# Exploring an antibody against a MerR family regulator

Our target was a MerR family transcriptional regulator from Lactobacillaceae.

Target sequence: MKRIKAIAAELNISADTIRYYEKIGALPAIPRDKNGIRYFDQQTIQWIIFVKNLKDAGVALSAIAEYVELAEDGDNTIPDRKNILINQRAKTVAKIKSLQKTLDVIDKKIENYDLISRDLR

Starting antibody Fv, numbered sequentially along each chain: VH: EVQLVESGGGLVQPKGSLKLSCAASGFTFSDKDMNWVRQAPGKGLEWVARIRNKRDNYATYYADSVKDRFTISRDDSQSMLYLQMNNLKTEDTAMYYCVRAGRSGKDGILGGLLAYWGQGTLVTVSA VL: DIQMTQSTSSLSASLGDRVTISCRASQDISNNLNWYQQKPDGTVKVLIYYADNLRSGVPSRFSGSGSGTDYSLTISNLEQEDIATYFCQQDKNLPFTFGGGTKLEIK

Here is the predicted structure of the unmutated complex.
Amino acid sequence: MKRIKAIAAELNISADTIRYYEKIGALPAIPRDKNGIRYFDQQTIQWIIFVKNLKDAGVALSAIAEYVELAEDGDNTIPDRKNILINQRAKTVAKIKSLQKTLDVIDKKIENYDLISRDLR
Amino acid sequence: EVQLVESGGGLVQPKGSLKLSCAASGFTFSDKDMNWVRQAPGKGLEWVARIRNKRDNYATYYADSVKDRFTISRDDSQSMLYLQMNNLKTEDTAMYYCVRAGRSGKDGILGGLLAYWGQGTLVTVSA
Amino acid sequence: DIQMTQSTSSLSASLGDRVTISCRASQDISNNLNWYQQKPDGTVKVLIYYADNLRSGVPSRFSGSGSGTDYSLTISNLEQEDIATYFCQQDKNLPFTFGGGTKLEIK
């Protein structure tokens, strides 16, 4: 069974971040062996990957914590968990749209400088 | 489904005692922080007491208005939350709600989101 | 203790209106602010947590905003079932404290 430092290195996330996510409820409680040492089964690893991906995509830790809470309360919360992800999808689409508008502005400014350069000769 | 059902409310004279109960179901009770919140008739909400989960050693916290008179406790084997109320005063008259904390995902006080509420049990303290 | 103030105790509005309910903390609570709805039958549920996160199962016409000491709950396109009293609550420090509530009525 791998230790927290090995898992942190494999998943490119600090051990302190994993401990912090567990503390604040953004991860389910990580199982401990009889000596009180965390062990990382495949389910725990998948939770860490999932949380890391959502956090990297800009999802609030509070929303991730709600998702974890719902998952702990059983299969009758699956529709609510799906709705959290649907809401995040909508926020992500809106962000992509805003970034595209910004990119269009930058592209037009670059094009204008290309036109100015050509006109100098 | 998370369910919280309060009982034990009633009419009691000043300086009397009463014990409220809350039966919890639909979740792993020992993993969750529990609270009592009250509402005097026609008034707002007032947090009364909190008891932490098993992992946090069942630490207890009280509002100043009830400290040393009220005792929050839990029985995880029966999924029960309790509030022992002693030396009751007329200002303790209120609807008492059993409340399970939610996950907040933030720094500061863990379990401060009052996420799941029962229907309440009425306590009337009257001479 | 952190005091929470909802300066409007009662508000009347028409169906379809946009309504904003304000909440002020006596000190910075760093977005540790939750909003609750209490229906006339006494049923309480959380709407918004950590200032602006919509709780699952809550209609999207509800939104939260604010920072520091000043927070707001907005209801767009007011519906009949929104008749309720709305409470803010801080969870920055113990004791947890609530605003006095804002009762919303439909004209």

Every structure and binding effect here was computed, not measured, and may be mistaken.

## 1. L:Y50T

We began with L:Y50T in CDR-L2. (L: and H: mark the antibody's light and heavy chains; target residues have no prefix.) L:Tyr50 only grazed the target's Ser62.

The predicted result was an improvement in binding, and this mutant became the parent sequence, the design to beat. L:Thr50 rested against Ser62 and hydrogen-bonded to it. The shorter side chain probably placed its hydroxyl where the long tyrosine could not.

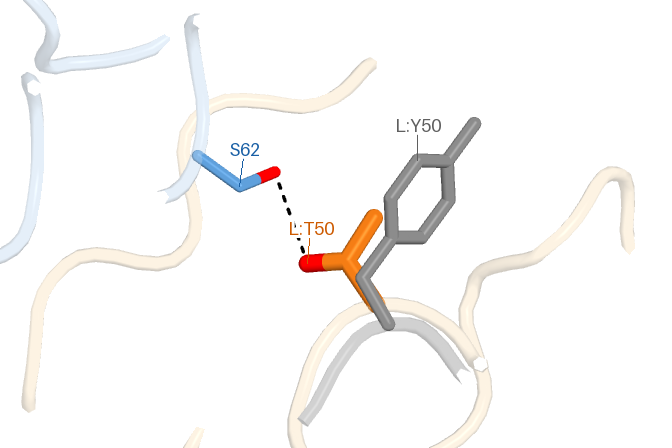
L:Y50T beside Ser62, with the old side chain in gray, the new one in orange and the target in blue. The close-ups each come from a single predicted structure, whose polar contacts are dashed; the text counts only contacts that most of the models share.

## 2. H:R103H and L:R55H

Next, two arginines became histidines. H:Arg103, in CDR-H3, formed a salt bridge with Glu72, hydrogen-bonded to the backbones of Gly25 and Leu27, and lay against Gly25, Ala65, Val68 and Glu69. L:Arg55, in CDR-L2, formed salt bridges with Glu66 and Glu69.

In predicted binding, the parent sequence held a large advantage, so it stayed. The mutant could not be placed reliably on the target. Histidine, short and mostly neutral, was probably a poor partner for these glutamates, although we could not divide the blame between the swaps.

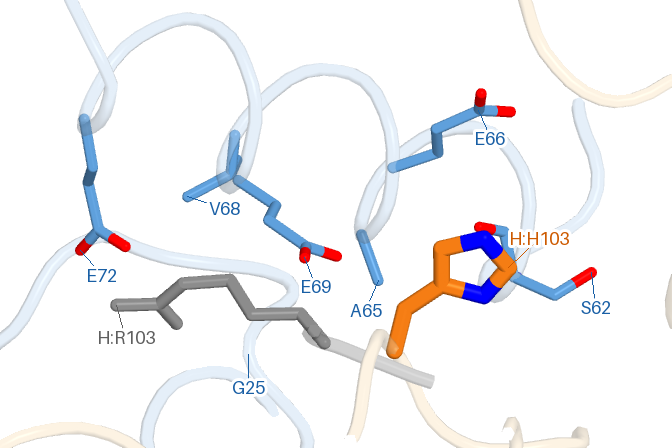
H:R103H with target residues Gly25, Ala65, Val68, Glu69 and Glu72.

## 3. H:L110M and L:R55F

This mutant paired H:L110M, in CDR-H3, with L:R55F. H:Leu110 brushed Lys23 and Ile24, while L:Arg55 held its salt bridges to Glu66 and Glu69.

The expected effect on affinity was severely detrimental, and both swaps were dropped. No dependable binding mode emerged. Notice that the charge of L:Arg55 had vanished again. That made it a plausible cause, though the methionine may have contributed.

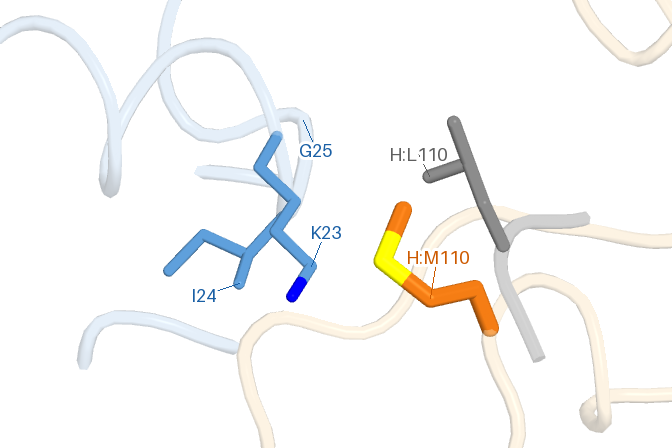
H:L110M with target residues Lys23, Ile24 and Gly25.

## 4. L:L54V

Then came L:L54V, which shortened a CDR-L2 leucine that scarcely reached Glu66.

This mutant was predicted to be about as effective a binder as the parent sequence, which remained in place. The valine made the same marginal contact, suggesting that neither side chain did much at the interface.

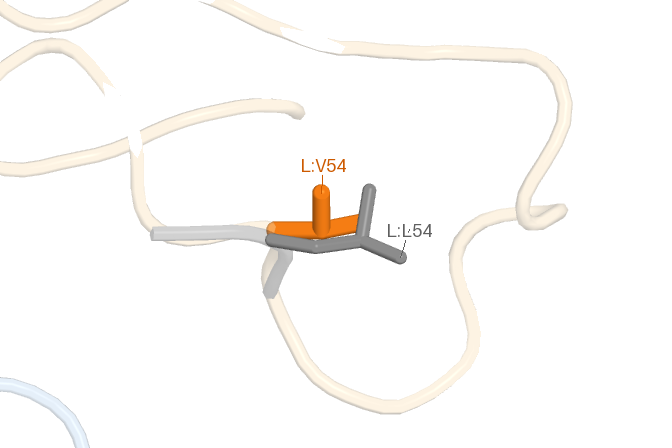
L:L54V, with no target residue near enough to draw.

## 5. H:R103Y and H:S104D

Back in CDR-H3, H:R103Y arrived with H:S104D. The arginine linked the target's Gly25 loop to the helix bearing Glu72, while the serine lightly touched Ser62 and Ala65.

Taking on this pair brought a large computed loss of binding, so it went no further. We had no trustworthy structure to inspect. Still, removing a positive charge and adding a negative one beside an acidic helix could well have turned attraction into repulsion.

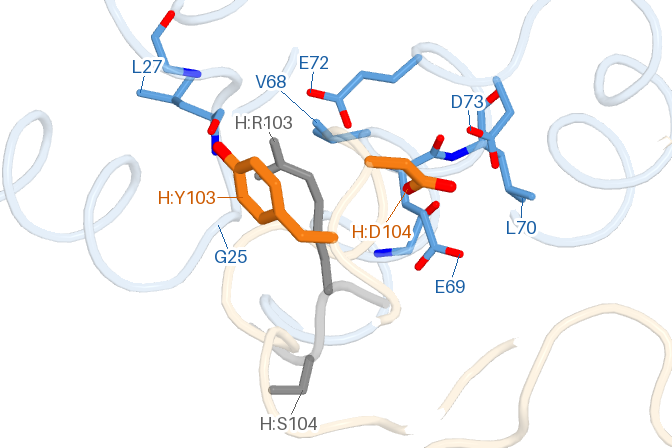
H:R103Y and H:S104D, overlaid on the parent sequence's pose, with target residues including Gly25, Glu66, Glu69 and Glu72.

## 6. H:G102T

What about giving a glycine a side chain? H:G102T did that at a CDR-H3 position just within reach of Glu69.

The modelled binding comparison went to the parent sequence by a wide margin, and the glycine stayed. The mutant's placement was too uncertain for contacts to tell us why. Perhaps the branched threonine lacked room, or the loop needed a backbone shape that glycine adopts more easily.

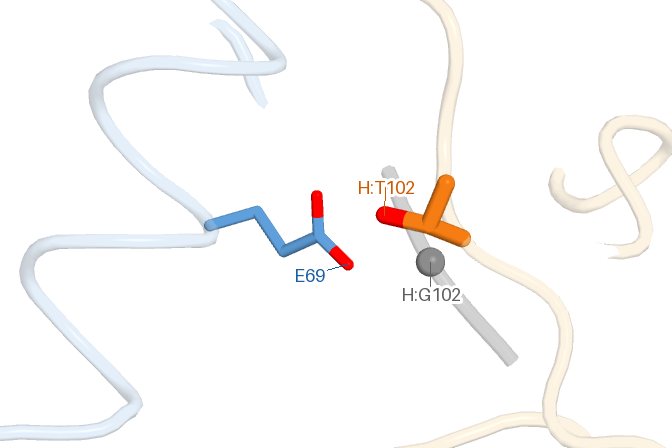
H:G102T beside the target's Glu69.

## 7. H:F27H and H:G105T

Here H:F27H in CDR-H1 accompanied H:G105T in CDR-H3. H:Phe27 grazed Asp73, and H:Gly105 shared a backbone-to-backbone hydrogen bond with Ile24.

The predicted effect on affinity was strongly detrimental, and neither swap was kept. Yet H:Thr105 pressed against Ile24, Leu61, Ser62 and Ala65 and hydrogen-bonded to Ser62, while H:Tyr116 gained contact with Glu69. H:His27 still only grazed Asp73. The backbone bond to Ile24 had disappeared, however, so the extra contacts may have come at the price of a distorted loop. An effect of the histidine could not be excluded.

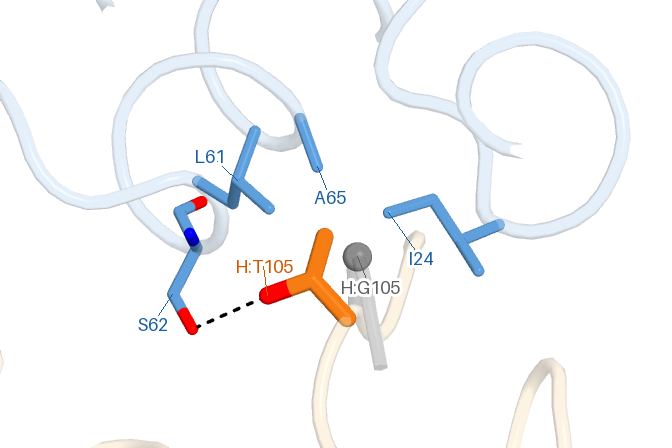
H:G105T among target residues Ile24, Leu61, Ser62 and Ala65.

## 8. H:G26H and H:L110Q

The same two loops then received H:G26H and H:L110Q. Both old residues made only faint contact, H:Gly26 with Asp73 and H:Leu110 with Lys23 and Ile24.

This mutant was predicted to be a stronger binder, and it became the parent sequence. H:Gln110 settled against Ile24, whereas H:His26 still hardly met Asp73. Elsewhere, H:Tyr116 gained packing against Glu69, and L:Thr50 lost its packing against Ser62. Glutamine may have suited this spot by offering methylene groups to the isoleucine and a polar tip to water, but this mutant alone could not assign the credit.

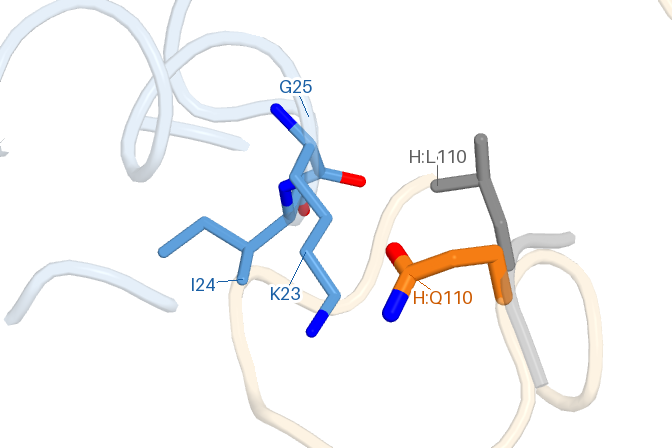
H:L110Q with target residues Lys23, Ile24 and Gly25.

## 9. H:S104L and H:D107F

Two polar CDR-H3 residues turned hydrophobic in H:S104L and H:D107F. H:Ser104 hydrogen-bonded through its backbone to Ser62, and H:Asp107 leaned on Tyr20 and hydrogen-bonded to it.

The result was a steep loss of predicted binding, and the parent sequence was retained. No convincing complex formed. Phenylalanine could not have reproduced the aspartate's hydrogen bond, and either bulky newcomer might have crowded the loop.

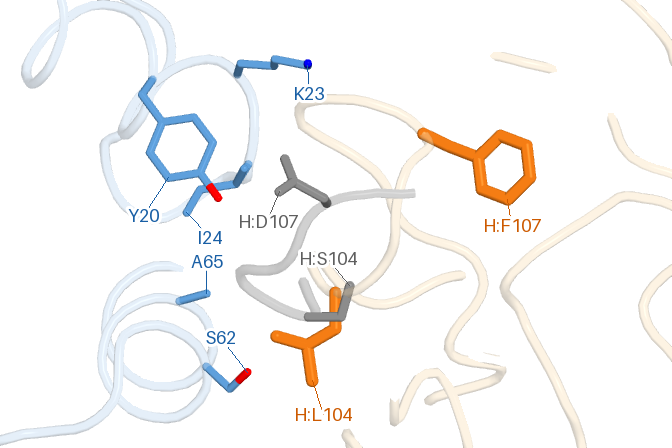
H:S104L and H:D107F, overlaid on the parent sequence's pose, with target residues Tyr20, Lys23, Ile24, Ser62 and Ala65.

## 10. L:N53T and L:L54R

We returned to CDR-L2 for L:N53T and L:L54R. L:Asn53 skimmed Ala60, Ser62 and Ala63, and L:Leu54 skimmed Glu66.

Against the parent sequence, computed binding was roughly a tie, so the swaps were left behind. L:Thr53 packed against Ser62 and hydrogen-bonded to it, but H:Ser104 and L:Thr50 lost their own bonds to that serine. L:Arg54 merely brushed Glu66 and Asn87. Apparently Ser62 had just traded partners, and the added charge had found no salt bridge.

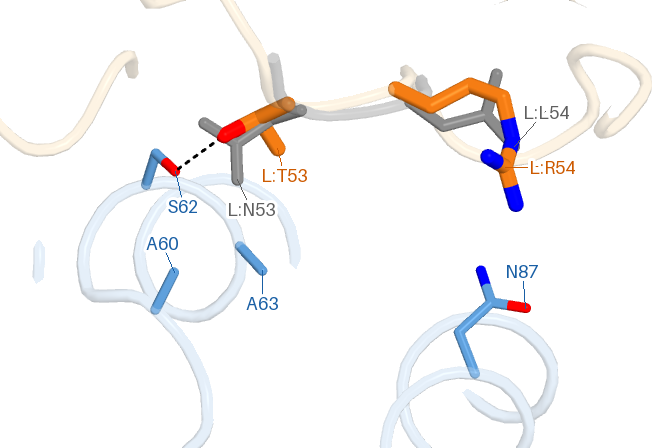
L:N53T and L:L54R with target residues Ala60, Ser62, Ala63 and Asn87.

## 11. H:R103K

H:R103K came alone. Recall that this arginine lay along the target's helix, paired with Glu72 and bonded to the backbones of Gly25 and Leu27.

Essentially no effect on affinity was expected, and the parent sequence kept its arginine. Lysine preserved the salt bridge, the packing against Ala65, Val68 and Glu69, and the bond from its own backbone to Glu69. The hydrogen bonds to Gly25 and Leu27 went, as did the one between L:Thr50 and Ser62. Length and positive charge therefore seemed to matter more than arginine's extra bonds.

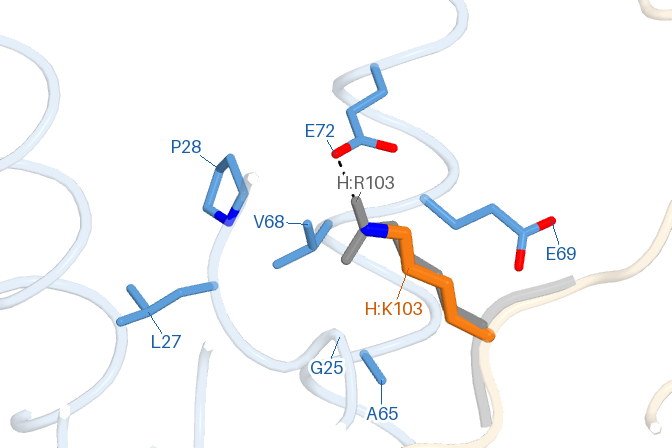
H:R103K with target residues including Gly25, Leu27, Val68, Glu69 and Glu72.

## 12. L:Y49L

L:Y49L took us into the framework beside CDR-L2. L:Tyr49 lay against Ser62 and Glu66, hydrogen-bonding to the serine's backbone and to the glutamate.

As modelled, the mutant was about an equally effective binder, and it was not adopted. Leucine kept only the packing against Ser62. Around it, H:Asp107 exchanged its hydrogen bond to Tyr20 for a salt bridge with Lys23, and L:Asn53 bonded to Ser62 in place of H:Ser104 and L:Thr50. Those gains and losses plausibly cancelled.

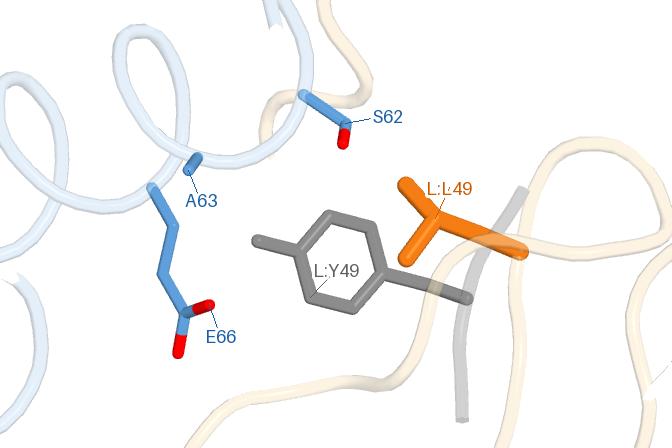
L:Y49L with target residues Ser62, Ala63 and Glu66.

## 13. L:Y49N

With L:Y49N, that same tyrosine, bonded to Ser62 and Glu66, gave way to a small polar residue.

Taking on this swap improved predicted binding, giving us a new parent sequence. L:Asn49 itself hardly touched Ser62. Instead, L:Thr50 and L:Asn53 closed against that serine and H:Asp107 paired with Lys23, although H:Ser104 and L:Thr50 lost hydrogen bonds to Ser62, and L:Ser56 lost one to Glu66.

Removing the ring may have let the neighbors settle. But leucine had also removed it and allowed the same salt bridge, so the contacts did not fully explain asparagine's advantage.

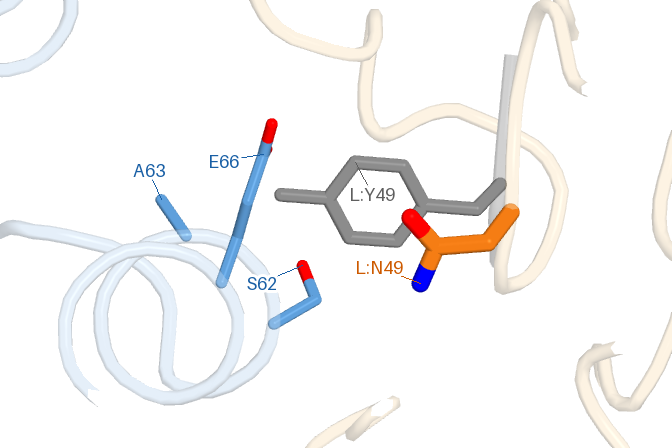
L:Y49N with target residues Ser62, Ala63 and Glu66.

## 14. H:Q110L

H:Q110L restored the original leucine in CDR-H3, where the glutamine had been resting against Ile24.

The advantage in predicted binding went to the parent sequence, so glutamine stayed. Leucine only skirted Lys23, Ile24 and Gly25. Because this swap stood alone, it indicated that H:Gln110 contributed in its own right, probably through its closer fit to Ile24.

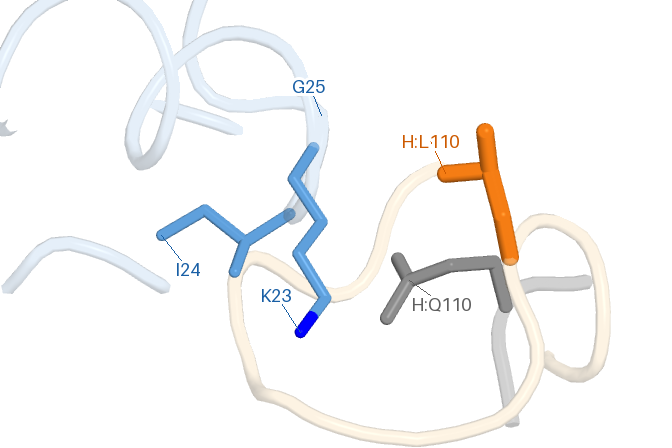
H:Q110L with target residues Lys23, Ile24 and Gly25.

## What this target wanted from a binder

The best design overall carried L:Y50T, H:G26H, H:L110Q and L:Y49N. Its predicted binding was far better than the starting antibody's, and its interface was modelled with confidence.

Final sequence: VH: EVQLVESGGGLVQPKGSLKLSCAASHFTFSDKDMNWVRQAPGKGLEWVARIRNKRDNYATYYADSVKDRFTISRDDSQSMLYLQMNNLKTEDTAMYYCVRAGRSGKDGIQGGLLAYWGQGTLVTVSA VL: DIQMTQSTSSLSASLGDRVTISCRASQDISNNLNWYQQKPDGTVKVLINTADNLRSGVPSRFSGSGSGTDYSLTISNLEQEDIATYFCQQDKNLPFTFGGGTKLEIK

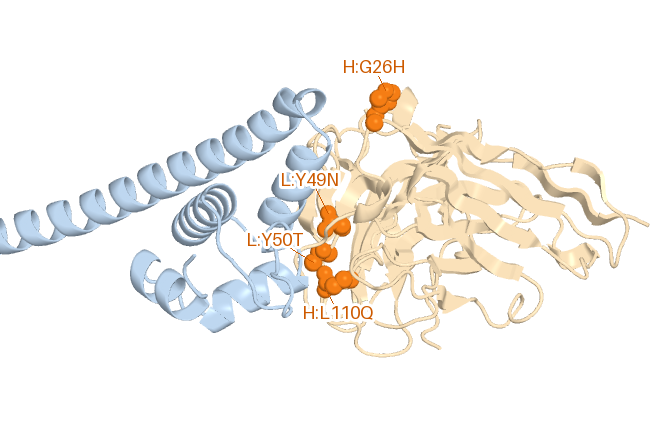
The whole final complex, with the target in pale blue, the antibody in pale orange and side chains that differ from the start as orange spheres.

So what should you take away? First, the predictions favored long, positive side chains facing the target's acidic stretch. H:Lys32 and H:Arg103 paired with Glu72, H:Arg100 with Glu69 and Asp73, and L:Arg55 with Glu66 and Glu69. Lysine served about as well as arginine at H:103.

Second, they favored compact polar residues around Ser62, namely L:Asn49 and L:Thr50. On the helix bearing Tyr20, Lys23 and Ile24, the preferred design used the negative charge of H:Asp107, the backbone of H:Gly105 and the side chain of H:Gln110. Any benefit of H:His26 remained unestablished.

Finally, the predictions argued against threonine in place of H:Gly102. More tentatively, since these swaps came in pairs, they warned against losing the positive charge at H:103 or L:55, enlarging H:Gly105, putting an acidic or bulky residue at H:104, or making H:Asp107 hydrophobic.